# Single-residue swaps in a nanobody against ferrous iron transport protein A

The target is ferrous iron transport protein A from Dubosiella newyorkensis. The modelled site spans its N-terminal helix, a helix near the C terminus, and neighbouring strands and loops, which together present hydrophobic, polar and basic side chains.

Target sequence: MPLSFCKVDVVYPIEKITGKDSMRTHLRNLGIVEGESIVIKNAIQKNLIVEIKGIRIALDATLAQRIMVGKEIQ

Starting nanobody (VHH, 125 residues): EVQLVESGGGVVQPGRSLRLSCAASGFTLSDYYMHWVRQAPGKGLEWIGNIHNEANIDYNPSLKSLVTISRDDSTNTLYLQMNSLRAEDTAIYYCARLYDGLLLIPGYPVGRFYWGKGTLVTVSS

A model of the two together, with the target as the first chain:
Amino acid sequence: MPLSFCKVDVVYPIEKITGKDSMRTHLRNLGIVEGESIVIKNAIQKNLIVEIKGIRIALDATLAQRIMVGKEIQ
Amino acid sequence: EVQLVESGGGVVQPGRSLRLSCAASGFTLSDYYMHWVRQAPGKGLEWIGNIHNEANIDYNPSLKSLVTISRDDSTNTLYLQMNSLRAEDTAIYYCARLYDGLLLIPGYPVGRFYWGKGTLVTVSS
């Protein structure tokens, strides 16, 4: 499921980053990798504010469709 | 005026196949992530898969063996092929495209999407 279908303040496991281009590498360098947990905390303009390991990162709403998550974590 | 119109739903017997269509107007399908989602009676939305030119086709792992997403760029139409249909596949099926809005309401998806009216698929013996 893409991050764009996720709910605010819910914890999800990252399962896959789609694509094989430089954008995939950029997301991985930000700490957005398979096996990490991600939470949507806010939105500012057209950006989602996510939290990964206590660090907040701004993501373009279009890029959020590349981040595939699994079932929500309790 | 972005429009999405799903069609091809109906009543089918278990084990049969069905192909759904999504006719798009007001934009070029190949420029966007296009999603298929469904909603079974009394349940939340279930993401089926998506297609995009710069990314491969991706599927919900639980549905991957049963569904195929394709696109015809000459007719600006998205397709969902469903095989070996089961009673649990009974749902309203939607195609969706993200637009420039975000929604921060607890319990709702944070993306704002263009949706069609949906097409009802009923799997009944």

All structures and effects on binding described here are computed rather than measured. Numbering is sequential along each chain and follows no antibody scheme. Target residues are labelled as such, and all others belong to the nanobody. Each variant makes one swap in the current lead, the best design up to that point, and is compared with it.

## Contacts across the three CDRs

In the Pro106 to Gly variant, the predicted interaction with the target is greatly weakened. Pro106, in CDR3, only grazes target Val8, yet the variant has no reliable binding pose. So small a contact explains little, and the flexibility of glycine may instead unsettle a loop shape that proline supports.

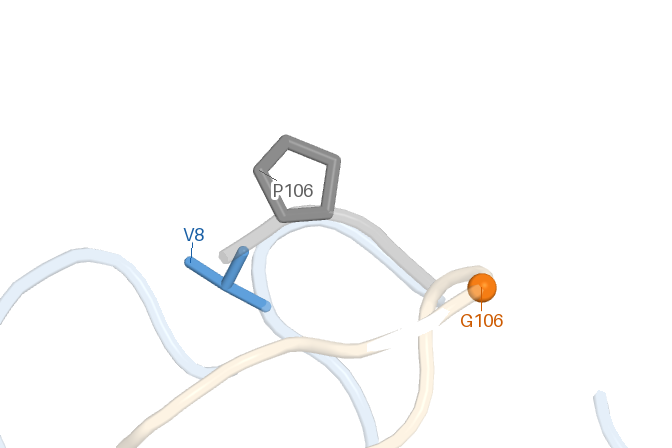
Pro106 to Gly, overlaid on the earlier pose near target Val8, with the old side chain gray, the new residue orange and the target blue. Each close-up shows one of several predicted models, with close polar atoms joined by dashes; the text follows the consensus of the predictions, so the two can differ.

Swapping Asp58 to Leu is predicted to weaken binding severely. This CDR2 aspartate forms a salt bridge with target Lys16, which uncharged leucine cannot do, and the complex is no longer modelled with confidence.

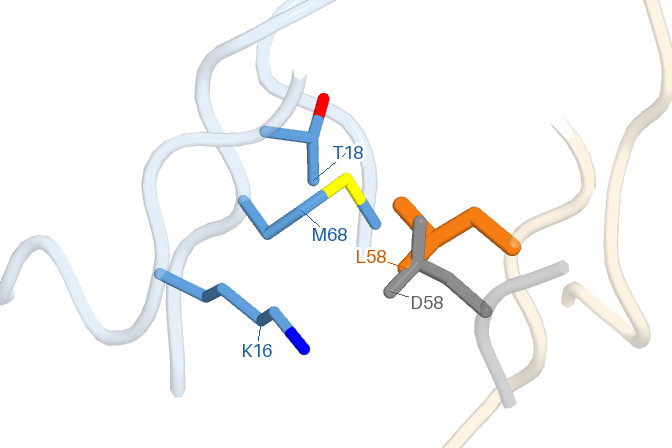
Asp58 to Leu, with target Lys16, Thr18 and Met68.

The Tyr33 to Phe variant is expected to bind more avidly than the starting design and becomes the current lead. Tyr33, in CDR1, rests against target Gln65, whereas phenylalanine meets both Gln65 and Arg66 of that target helix. Removing the hydroxyl may let the ring settle against the aliphatic parts of these side chains.

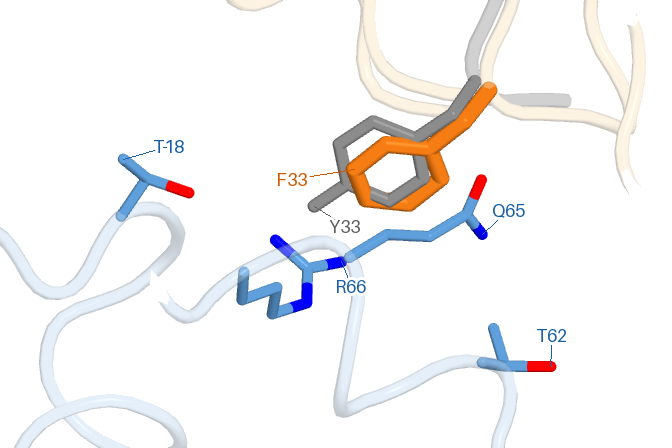
Tyr33 to Phe, with target Thr18, Thr62, Gln65 and Arg66.

In the calculations, the Leu98 to Asn variant performs worse than the current lead. Either side chain at this CDR3 position lies against target Gln65, but the variant loses a salt bridge elsewhere, between Glu54 and target Arg66. A polar amide may seat the nanobody less well than leucine does.

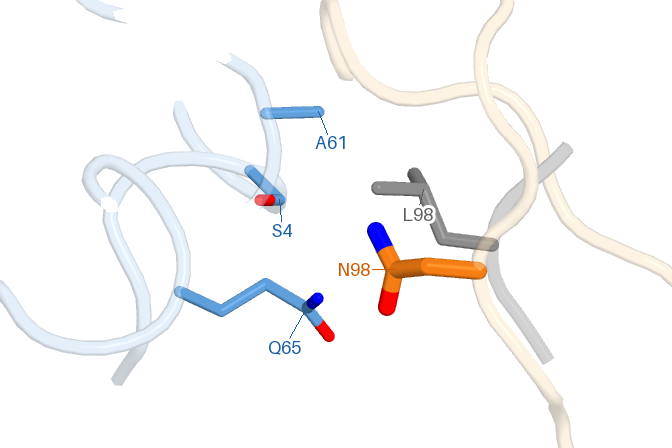
Leu98 to Asn, with target Ser4, Ala61 and Gln65.

One would expect the Asp58 to Arg variant to bind far more weakly than the current lead. A positive charge replaces the acidic partner of target Lys16, and no dependable pose emerges. Since leucine also fails here, the missing salt bridge is the likely common cause, perhaps compounded by repulsion.

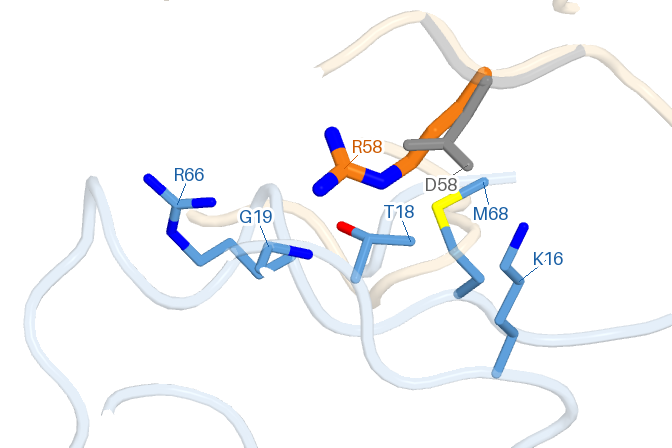
Asp58 to Arg, overlaid on the earlier pose, with target Lys16, Thr18 and Arg66.

For Leu98 to Gln, the computed verdict is destabilizing for binding. Glutamine trades packing against target Gln65 for a hydrogen bond to target Ser4. Meanwhile, His35 loses its hydrogen bond to target Gln65, and Leu102 leaves target Ala61. Both amides fall short at position 98, suggesting a preference for nonpolar packing.

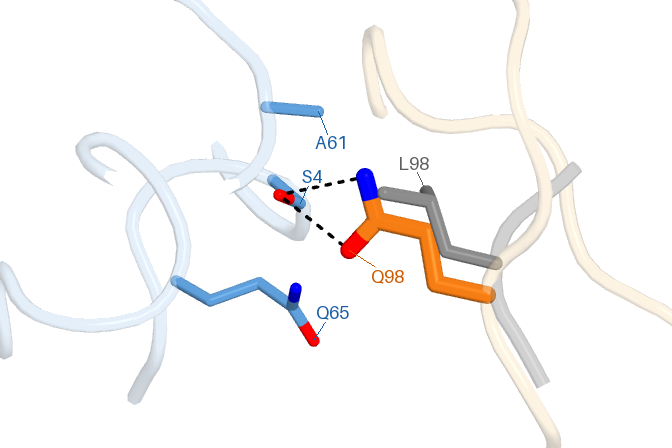
Leu98 to Gln, with target Ser4, Ala61 and Gln65.

## The middle of CDR3 and the CDR2 edge

In the Gly107 to Thr variant, the predicted interaction is greatly strengthened, and this design, which retains Phe33, becomes the current lead. Gly107 only brushes target Lys7, and threonine has no consistent target contact. The difference appears earlier in CDR3, where Leu102 releases target Ala43, Lys46 and Asn47. Leu103 now lies against target Ala43 and Lys46 and forms a main-chain hydrogen bond with the backbone of target Gln45. The β-branched threonine probably acts indirectly, biasing the loop toward this arrangement.

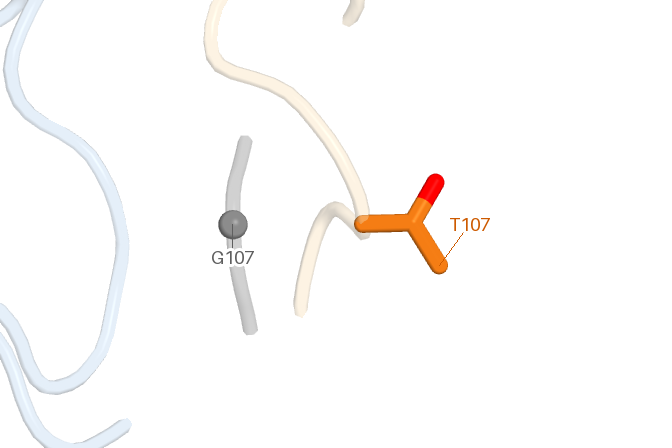
Gly107 to Thr, with the earlier binder overlaid on the new pose and no target residue near enough to draw.

The prediction for Glu54 to Asp is much weaker binding. Glu54, in CDR2, lies against target Lys20 and forms a salt bridge with target Arg66, while aspartate only skims these residues and target Gly19. The charge is unchanged, so the shorter reach probably matters. CDR3 also loosens, as Leu102 and Leu103 lose their contacts with target Gln45 and Leu103 leaves target Ala43.

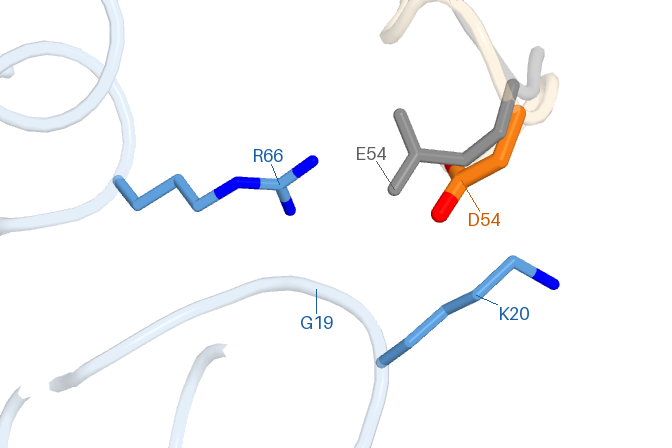
Glu54 to Asp, with target Gly19, Lys20 and Arg66.

## The target's N-terminal helix and the flanking loops

The Phe113 to His variant is expected to bind far less avidly than the current lead. Phe113, in CDR3, sits against target Ser4 and Phe5, and with histidine the nanobody cannot be placed reliably. The smaller, more polar ring is presumably a poor partner for the target's phenyl group.

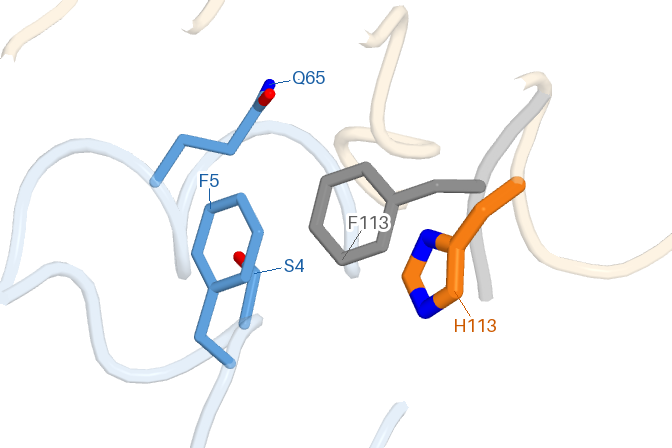
Phe113 to His, overlaid on the earlier pose, with target Ser4, Phe5 and Gln65.

As modelled, the Pro109 to Leu variant performs far worse than the current lead. This CDR3 proline also contacts target Phe5, and its replacement leaves the pose uncertain. Hydrophobicity alone seems insufficient here, which points to the compact ring or backbone restraint of proline.

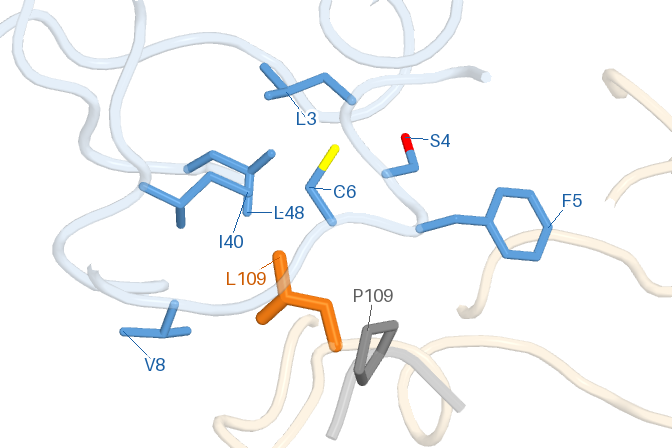
Pro109 to Leu, with target Ser4, Phe5, Val8 and Leu48.

One would expect the Asn56 to Glu variant to bind more weakly than the current lead. Asn56, in CDR2, is in marginal contact with target Gly19, as is glutamate with target Thr18 and Gly19. Elsewhere, Val110 gains contact with target Leu48 while Leu103 parts from target Lys46. These mixed changes do not clearly explain the result.

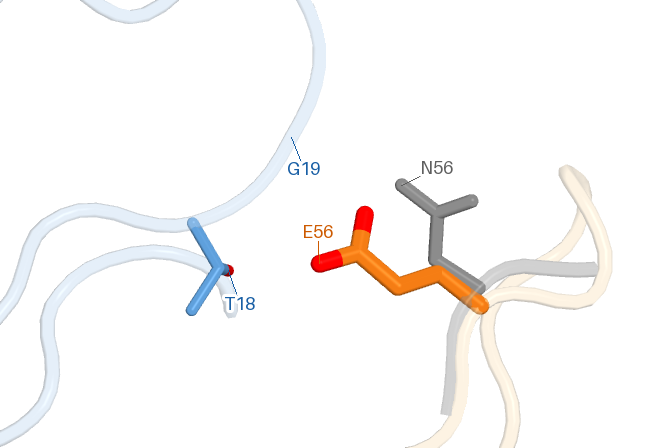
Asn56 to Glu, with target Thr18 and Gly19.

The Leu103 to Gly swap is computed to be strongly destabilizing for binding. Packing against target Ala43 and Lys46 disappears, as does the backbone hydrogen bond with target Gln45. Glycine could in principle form that bond, so the leucine side chain may hold the main chain in place. New contacts from Leu102 to target Ala43, Leu48 and Ala61 do not compensate.

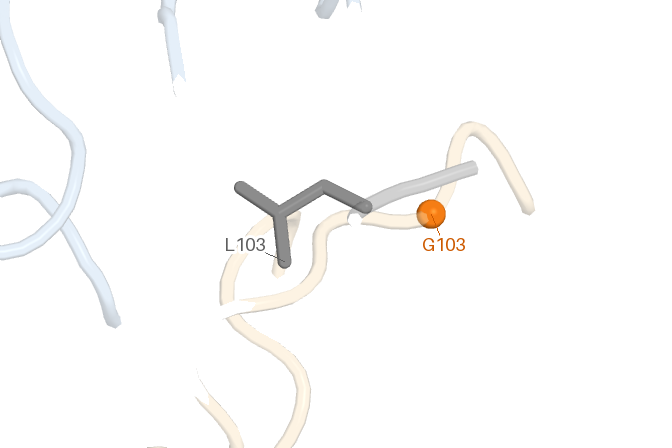
Leu103 to Gly, with the earlier binder overlaid on the new pose and no target residue near enough to draw.

In the His35 to Gln variant, the predicted interaction is sharply weakened. His35, in CDR1, spans two target helices, touching target Phe5 and Gln65 and hydrogen bonding to the latter. Glutamine can also form hydrogen bonds but yields no trustworthy pose, suggesting that the flat, rigid ring matters.

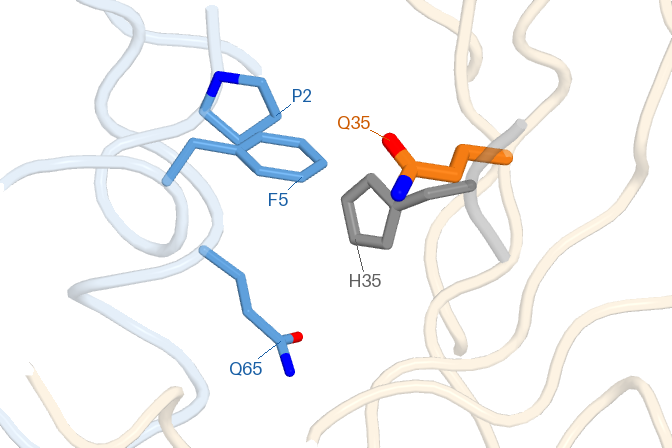
His35 to Gln, with target Pro2, Phe5 and Gln65.

## The target's strands

Swapping Asp58 to Asn is predicted to weaken binding greatly. Asparagine rests against target Thr18 in place of the salt bridge to target Lys16. Although Leu98 gains contact with target Ser4, Glu54 loses its bridge to target Arg66, and Leu102 and Leu103 leave target Gln45 and Ala43, respectively. Because asparagine nearly matches aspartate in shape, this is the clearest indication that position 58 needs its charge.

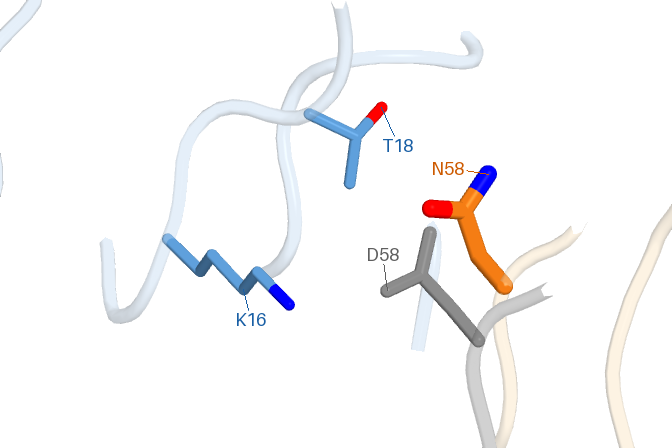
Asp58 to Asn, with target Lys16 and Thr18.

The Ile105 to Thr variant is expected to bind much less avidly than the current lead. Ile105, in CDR3, leans on target Asn42, whereas the smaller, more polar threonine just reaches target Ala43. Leu103 also loses its packing against target Ala43 and Lys46.

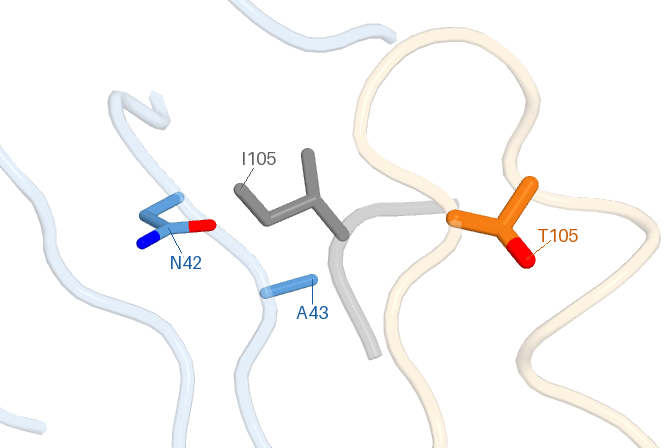
Ile105 to Thr, with target Asn42 and Ala43.

In the calculations, the Ile105 to His variant performs far worse than the current lead. Histidine gives up target Asn42 for a glancing contact with target Val8, and Leu103 loses both its backbone bond to target Gln45 and its contact with target Lys46. Both swaps at position 105 disturb Leu103, so isoleucine may brace this stretch of the loop.

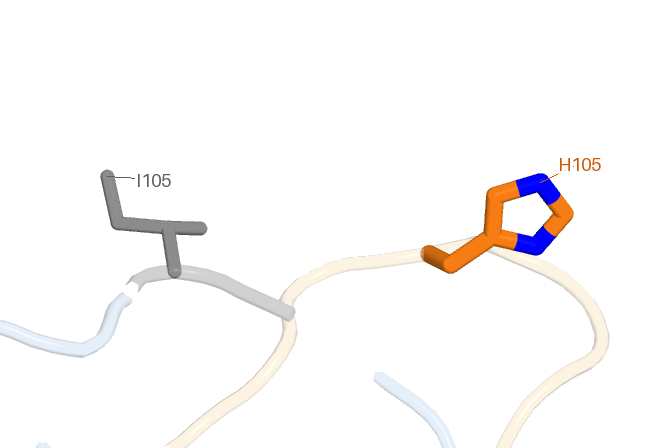
Ile105 to His, with the earlier binder overlaid on the new pose and no target residue near enough to draw.

One would expect the Asn56 to Arg variant to bind far more weakly than the current lead. Where asparagine merely grazes target Gly19, arginine brings a positive charge close to target Lys16, and Leu103 also leaves target Ala43. Repulsion may explain why arginine fares worse than glutamate, but the decline with either charge suggests that a long, charged side chain fits poorly here.

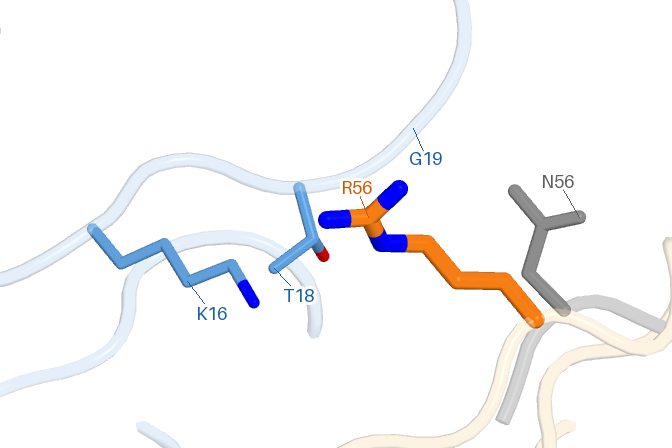
Asn56 to Arg, with target Lys16, Thr18 and Gly19.

## CDR3 around target Phe5

For Phe113 to Leu, the computed verdict is strongly destabilizing for binding. Without the ring that lies against target Ser4 and Phe5, no convincing pose is found. Neither aliphatic leucine nor polar histidine substitutes, implying a need for a large, nonpolar aromatic face.

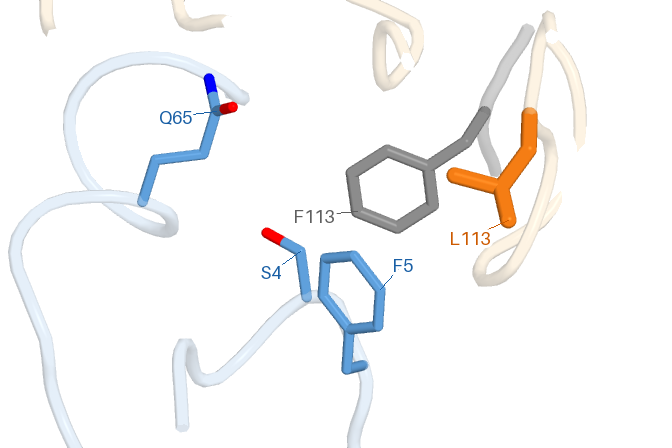
Phe113 to Leu, with target Ser4, Phe5 and Gln65.

In the Pro109 to Gln variant, the predicted interaction is greatly weakened. A flexible amide replaces the ring that meets target Phe5, and the placement of the nanobody becomes unreliable. Polar and nonpolar replacements fail alike, consistent with a role for proline's geometry.

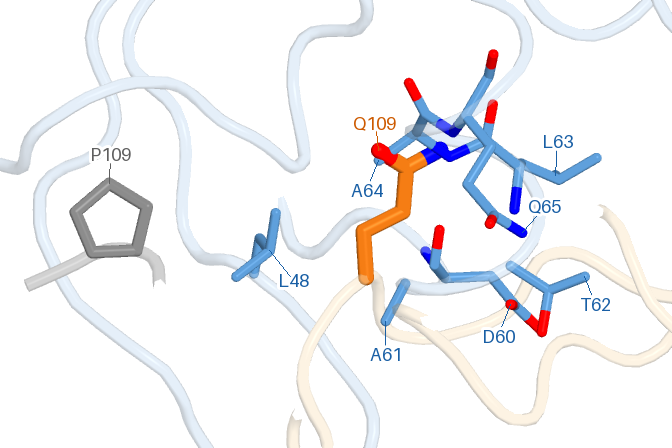
Pro109 to Gln, overlaid on the earlier pose, with target Leu48, Ala61, Thr62 and Gln65.

## The interface as a whole

The best design carries Tyr33 to Phe and Gly107 to Thr. It is predicted to bind far better than the starting nanobody, although its interface is modelled with only moderate confidence.

Final sequence: EVQLVESGGGVVQPGRSLRLSCAASGFTLSDYFMHWVRQAPGKGLEWIGNIHNEANIDYNPSLKSLVTISRDDSTNTLYLQMNSLRAEDTAIYYCARLYDGLLLIPTYPVGRFYWGKGTLVTVSS

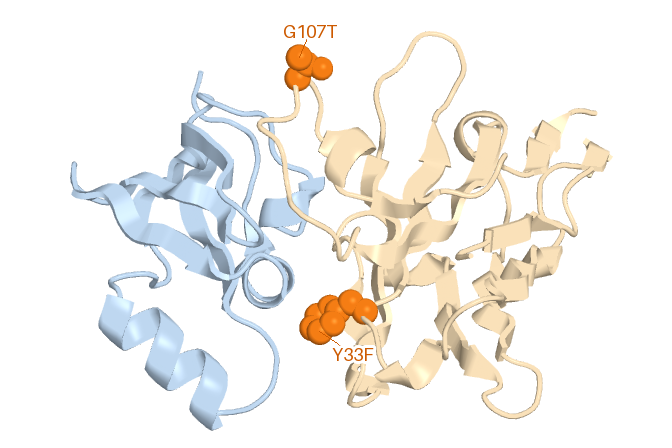
The final complex, with the target pale blue, the nanobody pale orange, and the Phe33 and Thr107 side chains as orange spheres.

The predictions favor a binder that surrounds target Phe5 with rings, namely His35, Pro109 and Phe113. Framework Val37, Trp47 and Trp115 complete this cluster but remain untested. Against the target helix bearing Gln65 and Arg66, phenylalanine is preferred to tyrosine at position 33, and leucine to an amide at 98.

The target's basic residues appear to call for acids of suitable reach, with Asp58 facing target Lys16 and Glu54 facing target Arg66. In CDR3, the favored arrangement sets aliphatic Leu103 and Ile105 against the target segment from Asn42 to Lys46, with Thr107 probably shaping the loop.

The predictions argue against neutralizing or reversing the charge at 58, shortening the acid at 54, placing long charged residues at 56 or polar ones at 105, and replacing the tested rings around target Phe5. They also disfavor glycine at 103, 106 and 107, even though the last two positions make little direct contact with the target.